Side-chain replacements in a minibinder against a Caenispirillum nitroreductase

The target is a putative NAD(P)H nitroreductase from Caenispirillum.

Target sequence: MSSDNGLIDIILSRSSVAPRRLGPPGPSAAQIDTLIACALTAPDHGAIRPWRFLRVPAEHRDTLAEAFVAAKLEVEPEASEVAIERARKKAHKEPETIVVIFRPQPDHPVVPVQEQAMSVGAACENILLAAEAMGFGGMLLSGAEVTTQALRRTFHLEDGEELVGFIGIGTIVNPPGPKDRPAVADHLADWVP

Starting binder sequence: EKTLEEKLSDVIEKYDLDVIPFEDMDDDSKKEAKEELEEILEEIKEEGLEEELKNDLKIVRNL

Backbone model:
């Protein structure tokens, strides 16, 4: 595949690639630095920088697995051993995981929290586009566990911080099928006063 | 050998159905997941296991 894809081509062709379709290698440390550098260019009114990112080192994935189990039991205290083991396995599906944390300033005199959250969304999309441009697949993932106290403790969330979710990134080993995209005409119209 | 719970859980795991992606699953994968679930869900209903497995059934309900 040529590396000379235009930016528009990358944007138009990008789709999320689920963890089951990802395998080693993940992006290198230098590539992760680049992915984060791309995130940091997102529009950010007030230079608030309402984000922080954590990479999950491979040596800590067993600890992450037990954190996912604790989060599952918080959401579903009666979870069966089958469901618990499924939660444990999540920590090992993709080769690289970036934890996405929203750090709002709710009392900012000019920039409302909604706009700050939009900046985090833009930062995440920049990571996904850059990963695509590097030849990786990626997906932004959430779930009921992101609001648990178990994961707040695990990722050392400070008061006011919110766990957005995770970006799983890796080599595509089983590419997804094509997606139908919505029609431009359904989402764009001339303003009529 | 596998229970209906384990069969259901295998499909949930195979298709990552217990995470909330910021982007929908592609149509081919949706079709495959629905096909793999069809007999399992029917057997769960026939054996009266809907309340016992309600949390995992919620995961696949809107697929």
């Amino acid at each position: 595949m040529s590396s000379d894809n235009g930016l528009i081509d990358i944007i138009l062709s990008r789709s999320s690639v689920a963890p089951r379709r990802l395998g080693p290698p993940g992006p290198s440390a230098a590539q992760i630095d680049t992915l984060i550098a791309c995130a940091l260019t997102a529009p950010d009114h007030g230079a608030i920088r309402p984000w922080r990112f954590l990479r999950v080192p491979a040596e800590h994935r067993d600890t992450l697995a037990e954190a996912f189990v604790a989060a599952k039991l918080e959401v579903e205290p009666e979870a069966s051993e089958v469901a618990i083991e499924r939660a444990r396995k999540k920590a090992h599906k993709e080769p690289e995981t970036i934890v996405v944390i929203f750090r709002p300033q709710p009392d900012h005199p000019v920039v409302p929290v909604q706009e700050q959250a939009m900046s985090v969304g833009a930062a995440c999309e920049n990571i996904l586009l850059a990963a695509e441009a590097m030849g990786f697949g990626g997906m932004l993932l959430s779930g009921a566990e992101v609001t648990t106290q178990a994961l707040r403790r695990t990722f050392h969330l400070e008061d006011g911080e919110e766990l957005v979710g995770f970006i799983g990134i890796g080599t595509i080993v089983n590419p997804p099928g094509p997606k139908d995209r919505p029609a431009v005409a359904d989402h764009l119209a001339d303003w009529v006063p | 050998e596998k229970t209906l719970e384990e069969k259901l859980s295998d499909v949930i795991e195979k298709y990552d159905l217990d995470v909330i992606p910021f982007e929908d699953m592609d149509d081919d994968s949706k079709k495959e997941a629905k096909e793999e679930l069809e007999e399992i869900l029917e057997e769960i209903k026939e054996e009266g296991l809907e309340e016992e497995l309600k949390n995992d059934l919620k995961i696949v309900r809107n697929l």

All structures and effects described here come from computational prediction rather than measurement, and real binding may differ.

The first variant, D27→N/S29→D, is predicted to bind more tightly than the starting design. Binder D27 sits near the like-charged D180 of the target, whereas neutral asparagine hydrogen bonds to the backbone of target P178. In the binder's second helix, S29 hydrogen bonds to target R20 and R21, and aspartate turns these links into salt bridges. Better charge matching at either site could explain the gain. This variant becomes the reference, the design on which later replacements are made and against which they are judged.

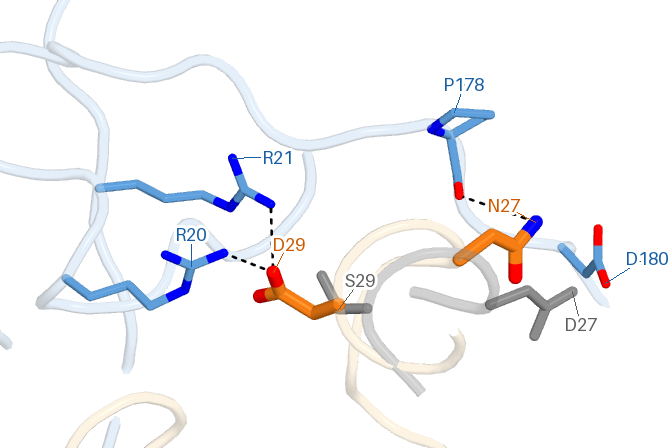
S29→D and D27→N near target R20, R21, P178 and D180, with old side chains gray, new ones orange and target residues blue. Throughout, dashed lines are the polar contacts of just the one model drawn; some don't hold up in repeat predictions, and the text doesn't count them.

With E6→F/S9→V, predicted affinity decreases sharply. In the binder's first helix, E6 only grazes target V82, while S9 hydrogen bonds to target R86. Valine has no hydroxyl to keep that bond, which may contribute, but the model cannot place this binder reliably, so its new contacts are unknown.

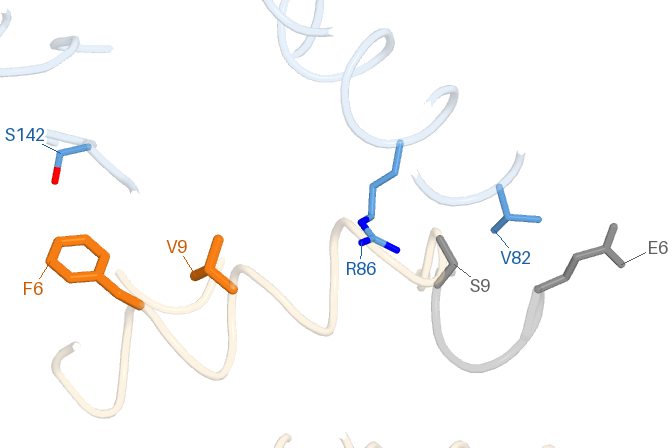
S9→V and E6→F, laid onto the reference pose, with target V82, R86 and S142.

E5→A/D56→M is computed to be strongly unfavorable. Binder E5 hydrogen bonds to target S80 and rests against V82. D56, in the third helix, forms a salt bridge with target R86, although it also lies near the negative E76. No dependable binding arrangement emerges, and the two carboxylates may offer more than removing that repulsion can repay.

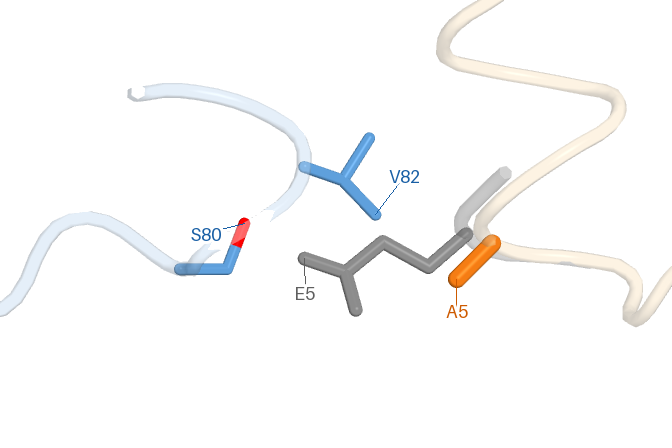
E5→A beside target S80 and V82.

The pair E5→D/D28→F comes out behind in the prediction. Aspartate keeps the charge at binder position 5 but is one carbon shorter, losing the bond to target S80 and most of the contact with V82. Reach therefore seems to matter. D28 only skims target R21 and G177, and phenylalanine finds no lasting partner in its place.

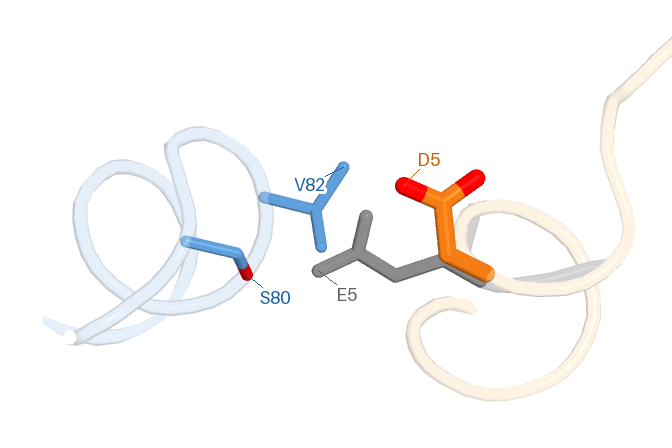
E5→D beside target S80 and V82.

I12→G/I20→W is predicted to weaken binding greatly. Binder I12 lies against target R86, and glycine gives up nearly all that contact while also tending to destabilize a helix. In the loop after the first helix, I20 nestles against target A18, M139 and L141. Tryptophan instead meets S142 and G143, with a backbone hydrogen bond to S142. The binder shifts, and its D18 loses a salt bridge to target K90, so the new contacts come at a price.

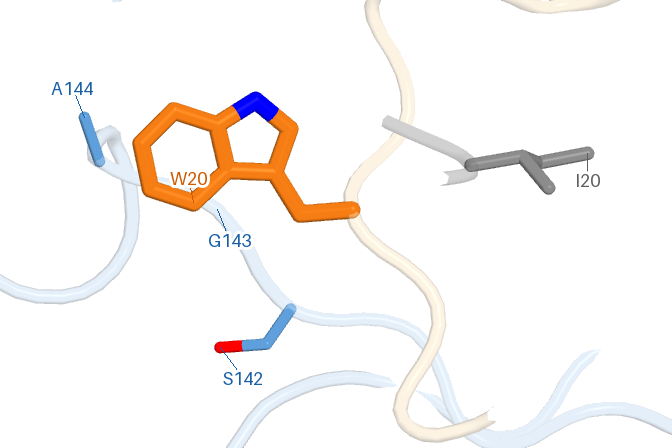
I20→W with target S142, G143 and A144, the old binder laid onto the new pose.

For S9→Y/I12→F, the prediction is much weaker binding. Both original binder residues touch target R86, one through a hydrogen bond and the other through packing. Two aromatic rings a helical turn apart may crowd this spot, though the modelled placement is too uncertain to show it.

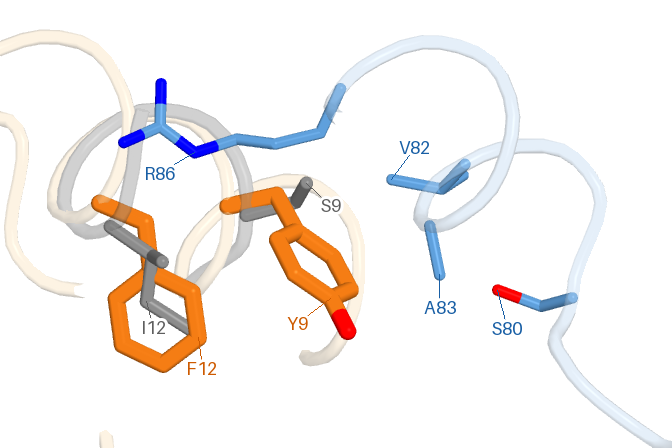
S9→Y and I12→F near target S80, V82, A83 and R86.

E5→R/D29→S falls far behind the reference in the prediction. Arginine at binder position 5 still touches target S80 and V82 but lacks the hydrogen bond. Restoring serine at 29 reduces the salt bridges with target R20 and R21 to hydrogen bonds. This fits a preference for acidic side chains at these positions, without showing which matters more.

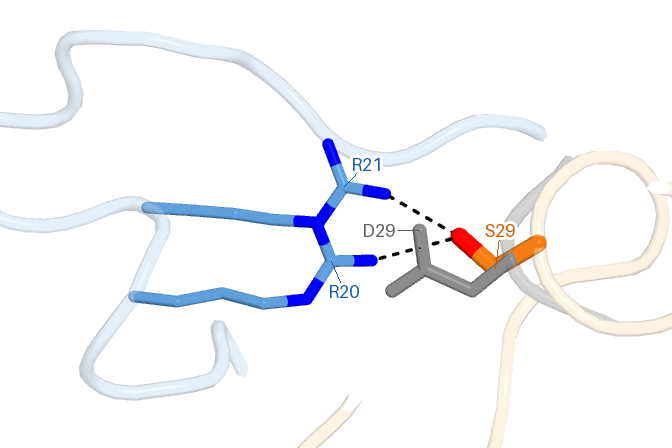
D29→S facing target R20 and R21.

Introducing Y15→R/I59→E lowers predicted affinity steeply. Binder Y15 leans on target R20, so arginine would bring like charges together. I59, in the third helix, hardly reaches target R86, and a charge there might disturb the binder's own packing. Both ideas are tentative, since no trustworthy complex is obtained.

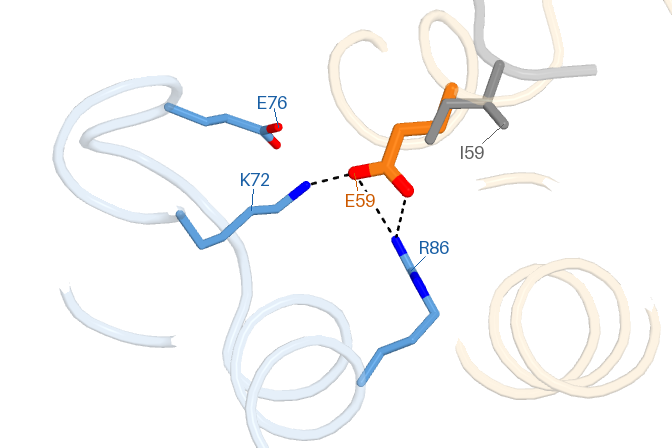
I59→E near target K72, E76 and R86.

With D16→S/R61→E, predicted affinity increases. Binder loop residue D16 contacts target P19 and forms a salt bridge with K93, while serine only brushes them. Position 61, in the third helix, has no consistent target contact before or after. The contacts do not explain the gain, although a more negative third helix might suit this arginine- and lysine-rich site from a distance. Both replacements enter the reference.

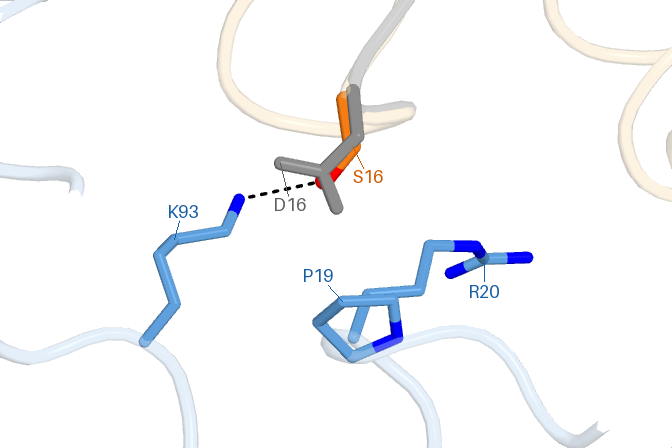
D16→S near target P19, R20 and K93.

E13→M/I20→L leaves predicted binding essentially unchanged. Methionine extends the packing of binder position 13 from target R86 to K89, K90 and K93, whose long side chains have nonpolar stems, and keeps the backbone hydrogen bond to K93. I20 only lightly touches target L141 in this reference, while leucine meets G143 and makes a backbone hydrogen bond with S142. The added contacts bring no net benefit, and the reference stays.

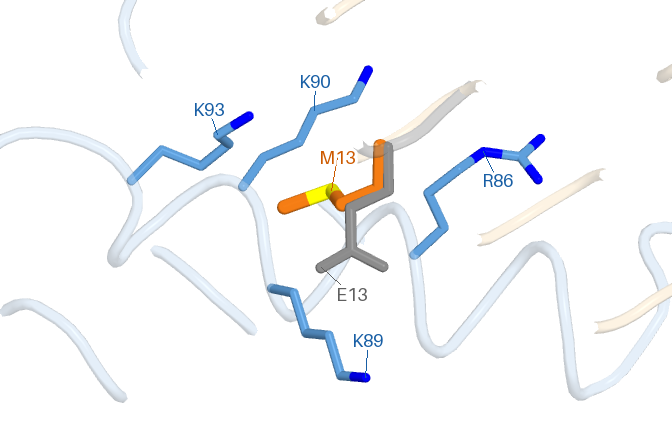
E13→M among target R86, K89, K90 and K93.

The variant S9→D/I59→L is predicted to bind far more weakly. Aspartate at binder position 9 exchanges the hydrogen bond to target R86 for a salt bridge and also touches V82. Leucine at 59, like isoleucine, scarcely meets R86. These contacts do not account for the loss, and they show that a new salt bridge is no guarantee of a better prediction.

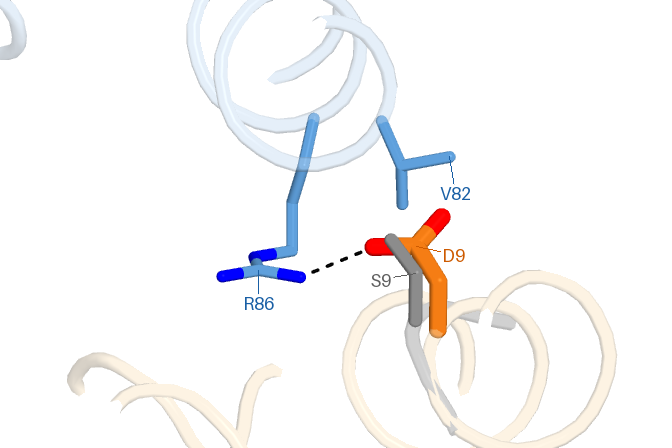
S9→D beside target V82 and R86.

K14→A/D24→Q is computed to be highly unfavorable. Alanine removes a positive binder charge near target R20, and its backbone hydrogen bonds to that arginine. In the loop, D24 has only marginal contact with target K179, whereas the glutamine variant makes a backbone hydrogen bond there. Both changes look helpful locally, so the cause is unclear.

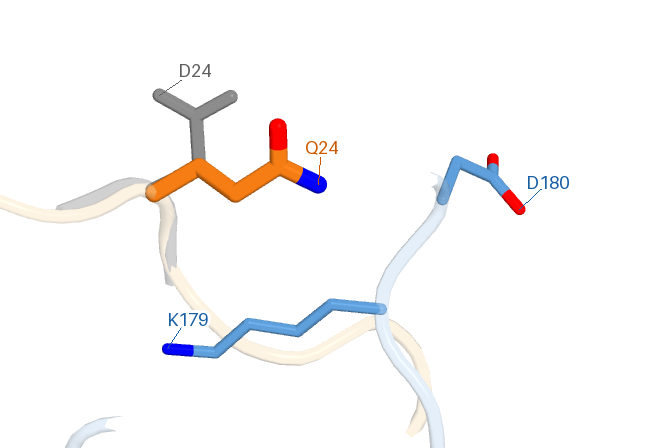
D24→Q near target K179 and D180.

Predicted affinity drops heavily with Y15→I/F22→V, and the binder has no well-defined position on the target. Isoleucine removes the aromatic ring that lies against target R20, a type of contact that suits arginine's flat, charged end. Binder F22 has no persistent target contact in this reference, making Y15 the likelier, though unproven, source of the loss.

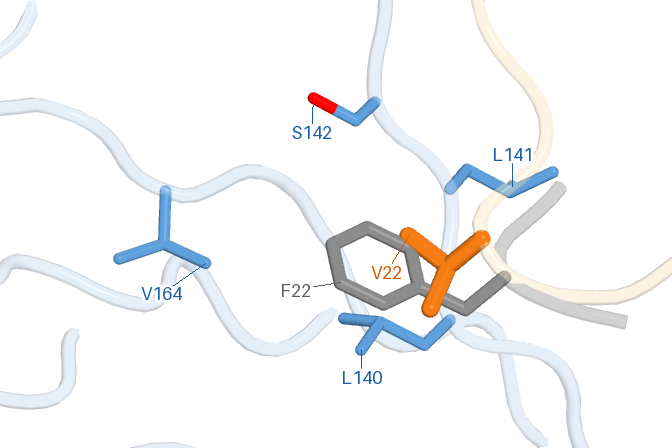
F22→V with target L140, L141, S142 and V164.

E5→W/E32→W comes out far behind in the prediction. At binder position 5, tryptophan loses the hydrogen bond to target S80 and hardly meets V82. At 32, in the second helix, it gives up a salt bridge to target R20 and only grazes R20 and R21. Neither large ring finds much surface to pack against.

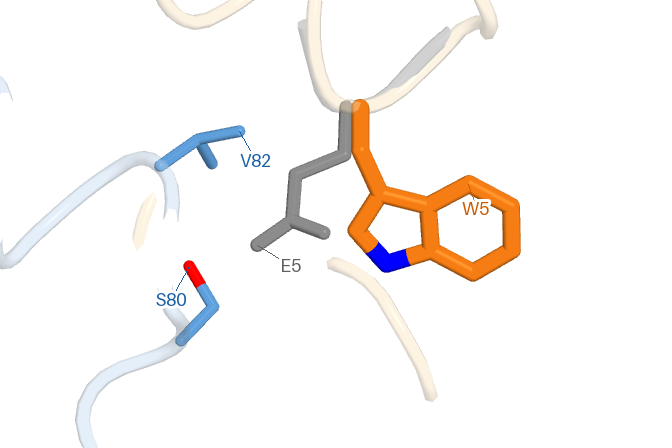
E5→W beside target S80 and V82.

V19→Q/F22→A is predicted to strengthen binding. Binder loop residue V19 makes only faint contact with target K90, L141 and S142. The longer glutamine lies against K90 and S142 and hydrogen bonds to target E145, a plausible source of the gain. Position 22 stays without a regular partner, though its contribution cannot be separated. This variant becomes the reference.

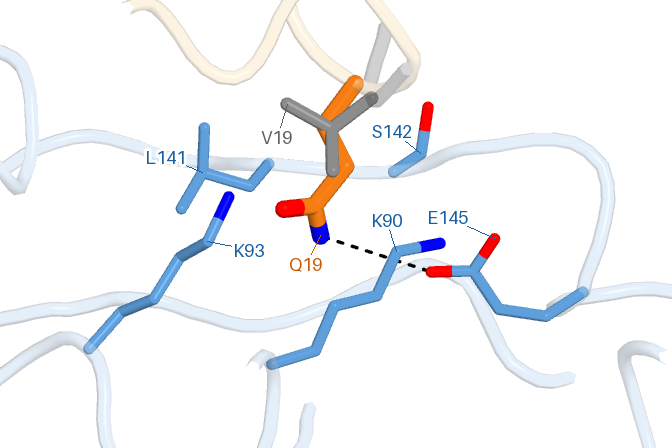
V19→Q near target K90, K93, L141, S142 and E145.

D28→E/E32→L makes no clear difference to predicted affinity. Glutamate at binder position 28 reaches target R21 to form a salt bridge, while leucine at 32 surrenders the one to R20. The gain and loss may cancel, and the reference is kept.

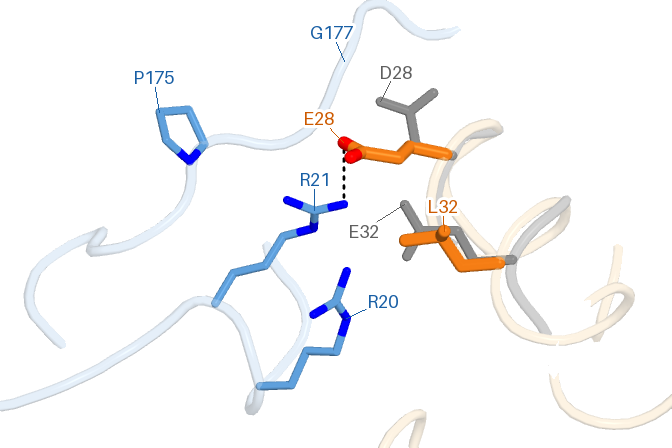
D28→E and E32→L near target R20, R21, P175 and G177.

With E5→Q/D29→F, the binder is predicted to bind much more weakly. Glutamine has glutamate's length and keeps the contact with target V82, yet the bond to S80 disappears, suggesting that charge matters too. Phenylalanine at binder position 29 lies against target A18, R20 and R21 but cannot form the salt bridges that aspartate makes.

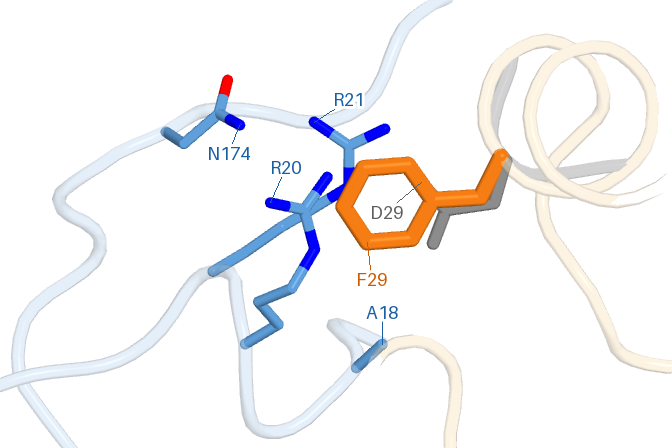
D29→F near target A18, R20, R21 and N174.

E6→Y/D28→S is computed to be very unfavorable. Tyrosine at binder position 6 touches target V82, as glutamate now does, and serine at 28 gains a hydrogen bond to target R21, while binder D29 loses its packing against R20. The contacts explain little of so large a drop, but removing two negative charges may count against this largely positive site.

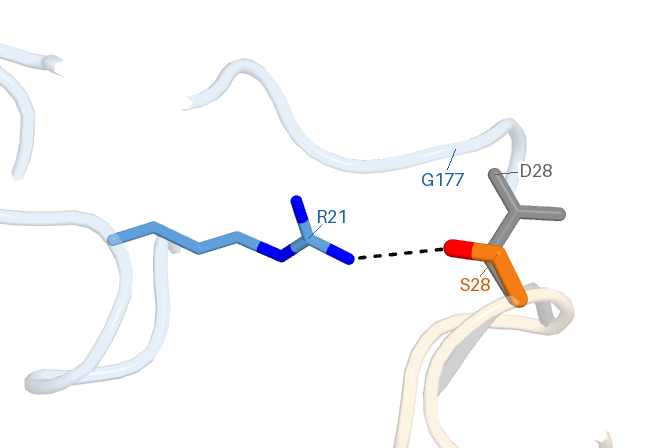
D28→S near target R21 and G177.

The best design overall carries D16→S/V19→Q/F22→A/D27→N/S29→D/R61→E. It comes out far ahead of the starting design in the prediction, with a confidently modelled interface.

Final binder sequence: EKTLEEKLSDVIEKYSLDQIPAEDMDNDDKKEAKEELEEILEEIKEEGLEEELKNDLKIVENL

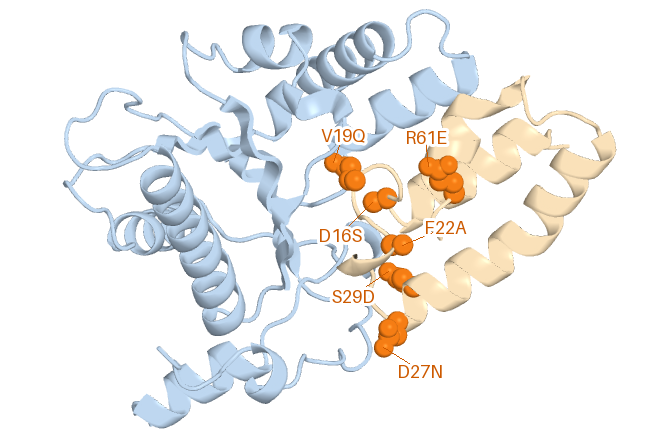
The final complex, with the target pale blue, the binder pale orange and side chains that differ from the start as orange spheres.

Because replacements came in pairs, each positional preference is an inference. The predictions favor acidic binder side chains around target R20 and R21, with aspartate at 29 supported by D26 and E32, and the aromatic Y15 against R20. They also favor small, polar S9, nonpolar I12 and acidic D56 around target R86, and glutamate at 5 to reach target S80 and V82. In the binder loop, the favored set is serine at 16 near target K93, aspartate at 18 for K90, glutamine at 19 for E145, and a moderately sized hydrophobic residue at 20 by M139 and L141. Neutral asparagine appears to suit position 27, near target D180.

The predictions argue against replacing binder E5, S9, I12, Y15, D29 or I59, since every variant that changes them in a reference comes out behind, and against adding bulky aromatic residues at the sites tried. They favor matching charge and reach while preserving existing polar links, rather than simply adding contacts.